# Mutations in an antibody Fv modelled against a RidA family protein

The binder covered a largely helical surface of its target, a RidA family protein, where aromatic side chains lay among acidic and polar ones, together with neighbouring acidic loops. All structures described here were computed, and the binding outcomes were predicted from them rather than measured.

Target sequence: MSQIERLNPTCLFNSIPFGFSQIVKAPAKARLVFIAGQLGEKSNGEPANDFETQVQWSFENLRLALQQANSSPQSVLKITILVVNLNQERLSYISASRREFFGEHKPASTIIPVPRVAGDGMEFEIDAIAIES

Starting Fv, numbered sequentially along each chain: VH: QVQLVQSGAEVKKPGSSVKVSCKASGGSFSLSPTHWVRQAPGQGLEYLGYIIVLLDKTNYNEKFKGRVTITADKSTSTAYMELSSLRSEDTAVYYCARYNFSPSSPSEFYWGQGTMVTVSS VL: DVVMTQSPLSLPVTLGQPASISCRSSQSLINSIGTNQLYWFQQRPGQSPRRLIYKASNRASGVPDRFSGSGSGTDFTLKISRVEAEDVGVYYCMQRIQSRLTFGQGTKLEIK

Backbone model:
Amino acid sequence: MSQIERLNPTCLFNSIPFGFSQIVKAPAKARLVFIAGQLGEKSNGEPANDFETQVQWSFENLRLALQQANSSPQSVLKITILVVNLNQERLSYISASRREFFGEHKPASTIIPVPRVAGDGMEFEIDAIAIES
Amino acid sequence: QVQLVQSGAEVKKPGSSVKVSCKASGGSFSLSPTHWVRQAPGQGLEYLGYIIVLLDKTNYNEKFKGRVTITADKSTSTAYMELSSLRSEDTAVYYCARYNFSPSSPSEFYWGQGTMVTVSS
Amino acid sequence: DVVMTQSPLSLPVTLGQPASISCRSSQSLINSIGTNQLYWFQQRPGQSPRRLIYKASNRASGVPDRFSGSGSGTDFTLKISRVEAEDVGVYYCMQRIQSRLTFGQGTKLEIK
Repeated sequence: MSQIERLNPTCLFNSIPFGFSQIVKAPAKARLVFIAGQLGEKSNGEPANDFETQVQWSFENLRLALQQANSSPQSVLKITILVVNLNQERLSYISASRREFFGEHKPASTIIPVPRVAGDGMEFEIDAIAIES
Repeated sequence: QVQLVQSGAEVKKPGSSVKVSCKASGGSFSLSPTHWVRQAPGQGLEYLGYIIVLLDKTNYNEKFKGRVTITADKSTSTAYMELSSLRSEDTAVYYCARYNFSPSSPSEFYWGQGTMVTVSS
Repeated sequence: DVVMTQSPLSLPVTLGQPASISCRSSQSLINSIGTNQLYWFQQRPGQSPRRLIYKASNRASGVPDRFSGSGSGTDFTLKISRVEAEDVGVYYCMQRIQSRLTFGQGTKLEIK
């Protein structure tokens, strides 16, 4: 009853290899958690100095935010990814990082190319909608 | 702390193969490249290639023409470099190296302690 | 490949005197985020390379403040304000602007 349902019908693109599910259904009485966009920075605001490190630090900051909200990567329903200068190399890295972070519990996901994110020199941002675990 | 611990020294005959291991601790193993570099006695540093476990991606220096194979075991956080058809000029110290990707650790480039491979008749 | 050129290749220095090592790259090392992907390593005799300077000007953990890095784009400098006996070894620059790393030839620092 209280489990998240992940649906990947064959009439839609097979998103599983890319680390996301086509449809995610929350349990009827789940308490929602909204995680603000996480940037590739240390807690003191020090930014990572290359794109791949910004991606990794953003996912680690997402993990920390989920923990503070009594949640986990397994309880994430939907993510939105903002990325500067999206190309195939960056898309492949983002997709693989998403796959690694969520493992078997793949959320719904949208990747949006943007001119910039809310910090000088930042090129990656991720938010999440989750439930309490 | 990022730490890279390599396997011990090896003595090999020409025509054989060697496989050097590099166990990573601290930082994320699968998320960043593990690089392999060698240094012949009295010489500079020579790049061999890398693996990015996250992407199942390898890249090799074409000088070695398929003699180098780089693999990894994610469950043990260990990368491997295998050099086949060994020649006397392959005698060198072999290093692994990694860049740390943790926001809680310094953003620095780290080297393993090196593995001496001696190729002699 | 990005070509890295160090000078001098041999650097005899009197104890307590300054030392300076130049590194030039065949192309800019500034990435899309605006940081220089240039690293300096120290290799003492019989040891592995050890981190010294990252991203052109940042000292690695545990590196004395007599070491400093400067420069941008294609021209970089490592300086030691007062050479000590423990500074003997070979110094390398390295680029990380590309996934395939390349290194300078090395500069052997010796006490004369």

Each mutation was made in the best design so far, termed the baseline, and compared with it.

1. Light-chain S32N, in CDR-L1, was predicted to weaken binding. The serine had formed hydrogen bonds with target Arg90 and Glu123, whereas the variant could not be placed reliably. A small hydroxyl can both donate and accept hydrogen bonds, and the longer amide may have fitted poorly between these charged partners.

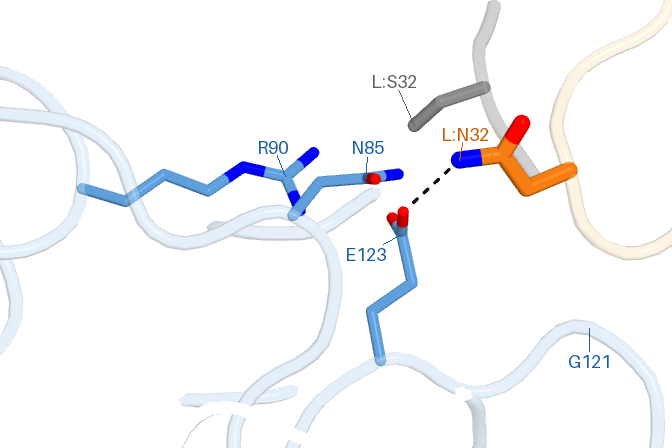
Light-chain S32N with target Asn85, Arg90, Gly121 and Glu123, showing the old side chain in gray, the new one in orange and target residues in blue. Dashes in these pictures mark polar contacts in a single prediction; the text follows the consensus of the predictions, so the two can differ.

2. Heavy-chain Y99L, in CDR-H3, underperformed in silico. The tyrosine had only grazed target Asp50 and Thr53, and the variant gave no dependable pose. Such marginal contacts did not explain the loss.

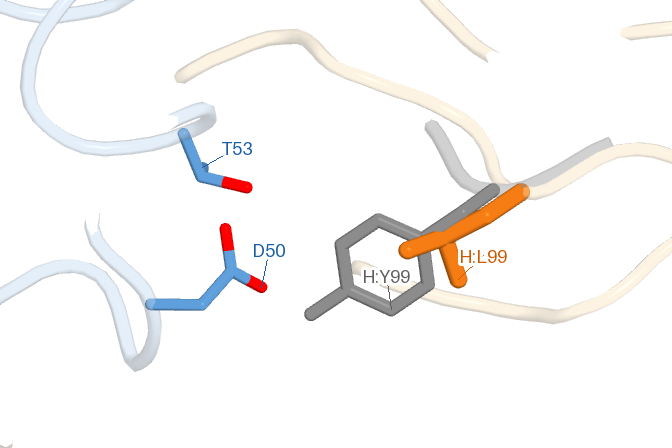
Heavy-chain Y99L beside target Asp50 and Thr53.

3. Predicted affinity decreased with heavy-chain P103D, also in CDR-H3. Proline had rested against target Trp57 and Glu60, but the aspartate's position was uncertain. The mutation probably removed a useful nonpolar surface while bringing a negative charge near the glutamate.

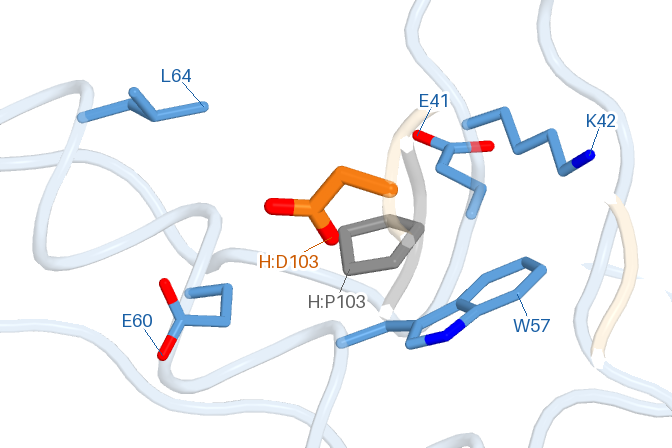
Heavy-chain P103D, overlaid on the baseline pose, with target Lys42, Trp57 and Glu60.

4. Light-chain I33E, in CDR-L1, was predicted to impair binding. Isoleucine had nestled against target Asn49, Asp50, Gln54, Gly121 and Glu123. No reliable pose emerged for glutamate, whose carboxylate was plausibly repelled by the acidic residues of this patch.

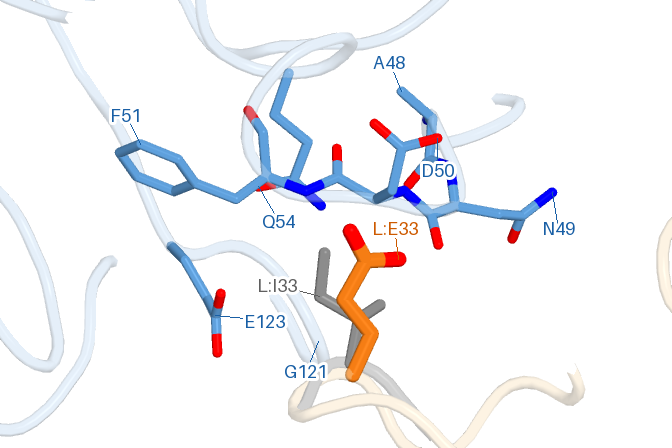
Light-chain I33E, overlaid on the baseline pose, among target Asn49, Asp50, Gln54, Gly121 and Glu123.

5. With heavy-chain L55Y, in CDR-H2, predicted binding was weaker. Leucine had made glancing contact with target Ser92, Tyr93 and Ala96, and the variant's placement was unresolved. The larger, more rigid ring may have been hard to accommodate beside this helix.

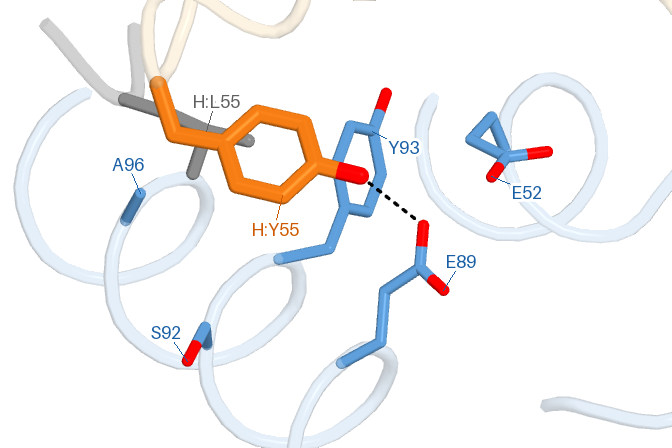
Heavy-chain L55Y near target Ser92, Tyr93 and Ala96.

6. Heavy-chain S102N, in CDR-H3, underperformed in silico, leaving the starting design as the baseline. Serine had made a backbone hydrogen bond with target Trp57, while the variant lacked a trustworthy pose. A backbone contact did not directly explain a side-chain preference, although asparagine might have altered the loop's shape.

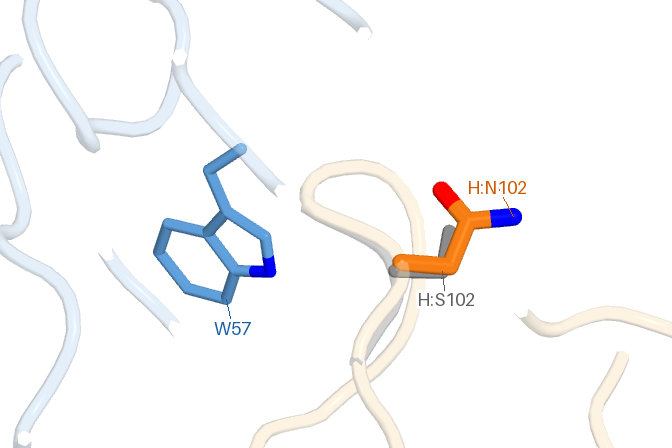
Heavy-chain S102N beside target Trp57.

7. Heavy-chain I52H, in CDR-H2, was predicted to strengthen binding and was carried forward. Isoleucine had made no persistent contact with the target, whereas histidine lightly brushed target Glu52 and Tyr93. Its polar ring may have suited this acidic and aromatic pair. The gain came despite the loss of the backbone hydrogen bond between heavy-chain Ser102 and target Trp57.

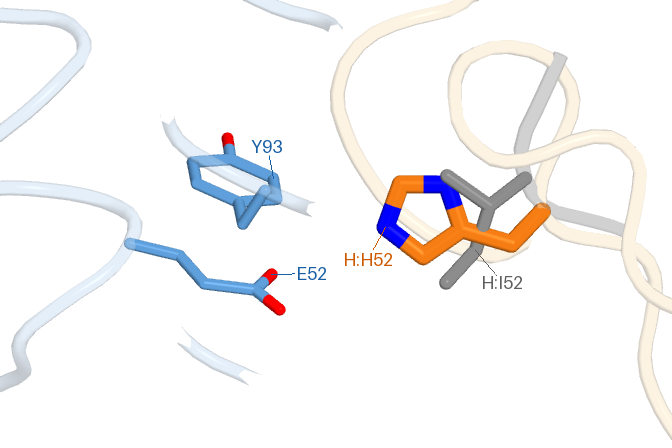
Heavy-chain I52H with target Glu52 and Tyr93.

8. Predicted affinity decreased sharply with light-chain I33D. In the baseline, isoleucine lay against target Asp50, Gln54, Gly121 and Glu123; the aspartate variant could not be positioned with confidence. As with glutamate, charge repulsion and lost nonpolar contact were the likely causes.

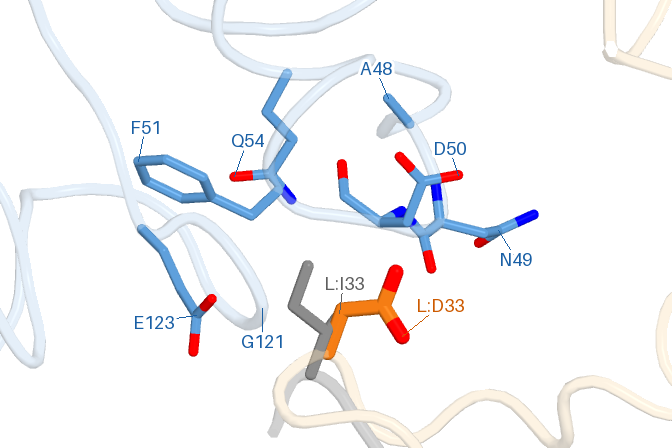
Light-chain I33D, overlaid on the baseline pose, among target Asp50, Gln54, Gly121 and Glu123.

9. Light-chain T35V, in CDR-L1, left predicted binding essentially unchanged and was not retained. Both side chains leaned on target Asn49, suggesting that their shared branched shape mattered more than the hydroxyl. A hydrogen bond appeared between heavy-chain His52 and target Glu52 without a net benefit.

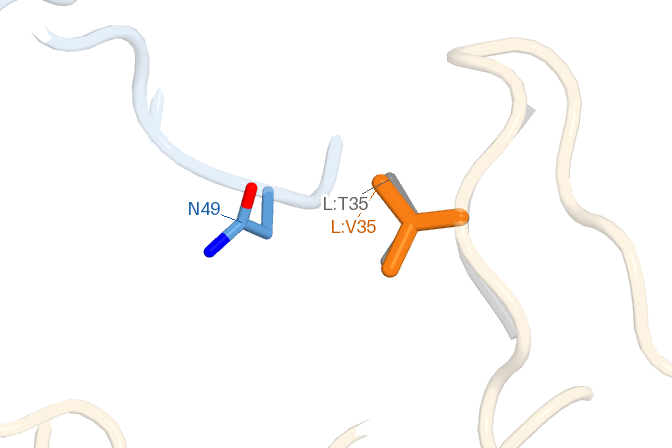
Light-chain T35V beside target Asn49.

10. Heavy-chain S107Q, in CDR-H3, outperformed the baseline in silico and was kept. Serine had scarcely reached target Trp57, whereas glutamine settled against it. The longer side chain probably bridged a gap to the indole while remaining compatible with the polar surroundings.

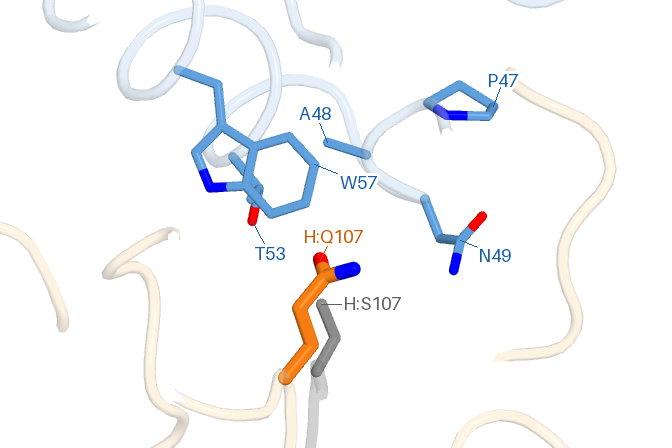
Heavy-chain S107Q with target Pro47, Asn49 and Trp57.

11. Heavy-chain F101I, in CDR-H3, was predicted to improve binding and entered the baseline. Phenylalanine had contacted target Glu52 and Gln56; isoleucine lay against Thr53 and Gln56 and preserved the backbone hydrogen bond with Trp57. Elsewhere, heavy-chain His52 gained a hydrogen bond to target Glu52, and heavy-chain Pro103 gained contact with target Glu60. The smaller, branched side chain may have let the loops sit closer to the helix.

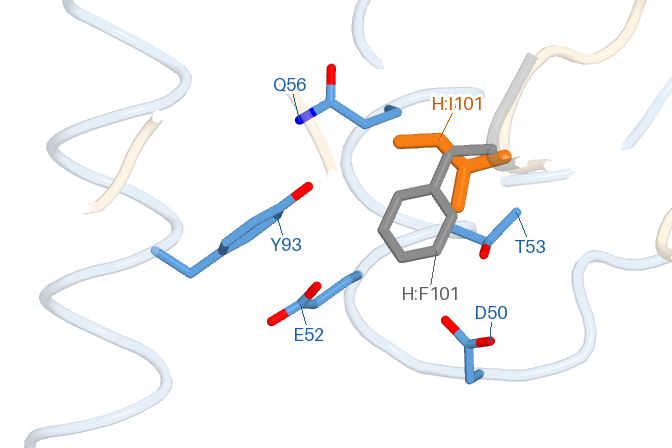
Heavy-chain F101I near target Glu52, Thr53 and Gln56.

12. Predicted affinity stayed about level with light-chain Q37M, in CDR-L1, and the baseline stood. Glutamine had donated a hydrogen bond to the backbone of target Asn49, while methionine only skimmed Asn49 and Asp50. Heavy-chain Tyr99 replaced heavy-chain His52 as a hydrogen-bond partner of target Glu52, and heavy-chain Gln107 lost its packing against target Asn49. The interface apparently absorbed these rearrangements.

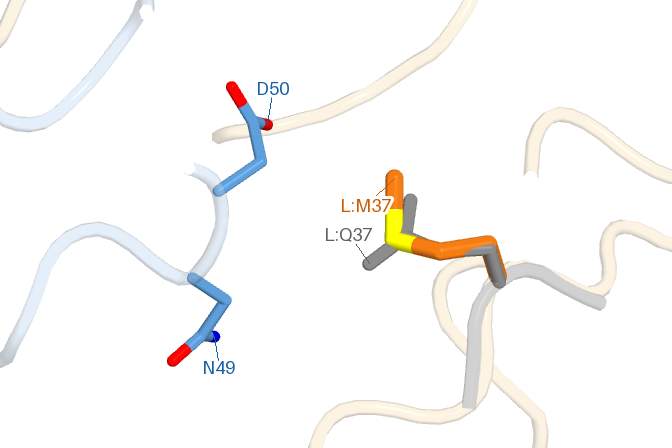
Light-chain Q37M beside target Asn49 and Asp50.

13. Light-chain I33L roughly matched the baseline in silico and was not adopted. Leucine kept the contacts with target Asp50, Gln54 and Glu123 but not Gly121, and heavy-chain Tyr99 gained a hydrogen bond to target Asn49. Taken with the acidic substitutions, this suggested that aliphatic character mattered more here than exact branching.

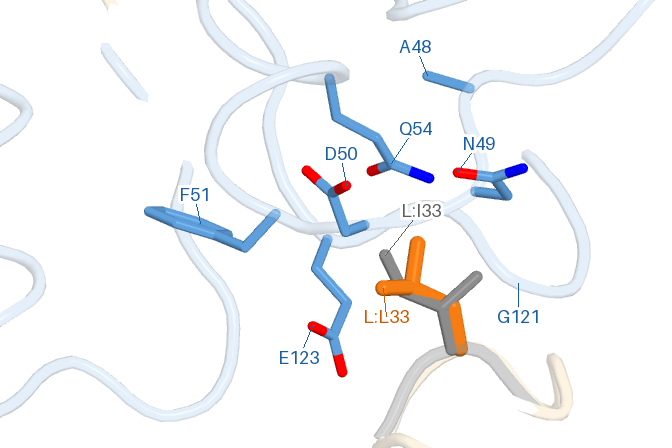
Light-chain I33L among target Asp50, Gln54, Gly121 and Glu123.

14. Heavy-chain I101N was predicted to weaken binding, so isoleucine remained. Asparagine kept the backbone hydrogen bond with target Trp57 but lost the packing against Thr53 and Gln56, and heavy-chain Pro103 no longer rested on target Glu60. Alongside the phenylalanine comparison, this implied that the position favored a side chain both compact and nonpolar.

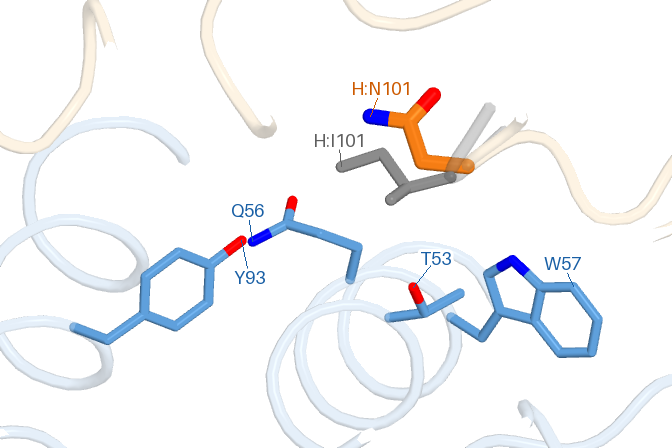
Heavy-chain I101N with target Thr53, Gln56 and Trp57.

The best design overall combined heavy-chain I52H, F101I and S107Q with an unchanged light chain. Its predicted binding was far stronger than that of the starting design, and its interface was modelled with confidence.

Final sequence: VH: QVQLVQSGAEVKKPGSSVKVSCKASGGSFSLSPTHWVRQAPGQGLEYLGYIHVLLDKTNYNEKFKGRVTITADKSTSTAYMELSSLRSEDTAVYYCARYNISPSSPQEFYWGQGTMVTVSS VL: DVVMTQSPLSLPVTLGQPASISCRSSQSLINSIGTNQLYWFQQRPGQSPRRLIYKASNRASGVPDRFSGSGSGTDFTLKISRVEAEDVGVYYCMQRIQSRLTFGQGTKLEIK

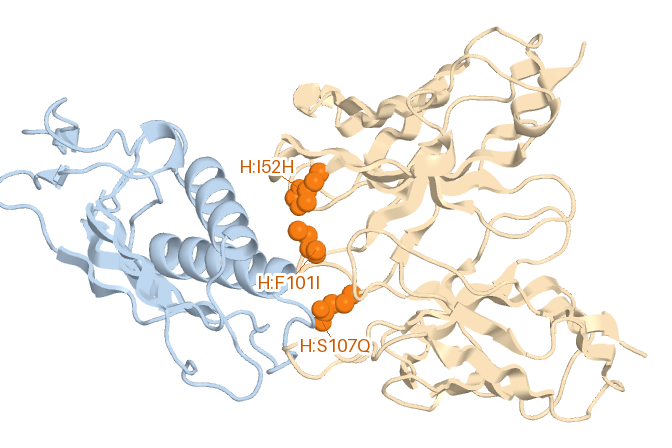
The final complex, with the target in pale blue, the binder in pale orange and the side chains changed by heavy-chain I52H, F101I and S107Q as orange spheres.

Along the target helix bearing Trp57, the predictions favored a compact aliphatic residue at heavy-chain 101, proline at 103 and a long polar side chain at 107. In the final model, heavy-chain Gln107 also formed hydrogen bonds with target Glu46, Pro47 and Asn49. A polar ring at heavy-chain 52 linked target Glu52 and Tyr93. Heavy-chain Leu31, Leu54 and Leu55 also engaged Tyr93, and heavy-chain framework Lys74 formed a salt bridge with target Glu100.

At the target's acidic loops, the predictions favored serine at light-chain 32 and isoleucine or leucine at 33. Light-chain Asn31 and Lys55 bonded with target Asn49, and light-chain Arg96 paired with target Asp50, although these were never varied. Light-chain 35 tolerated valine, and 37 tolerated methionine. The predictions disfavored negative charge at light-chain 33 or heavy-chain 103, asparagine at light-chain 32 or heavy-chain 101 and 102, tyrosine at heavy-chain 55, and leucine at heavy-chain 99.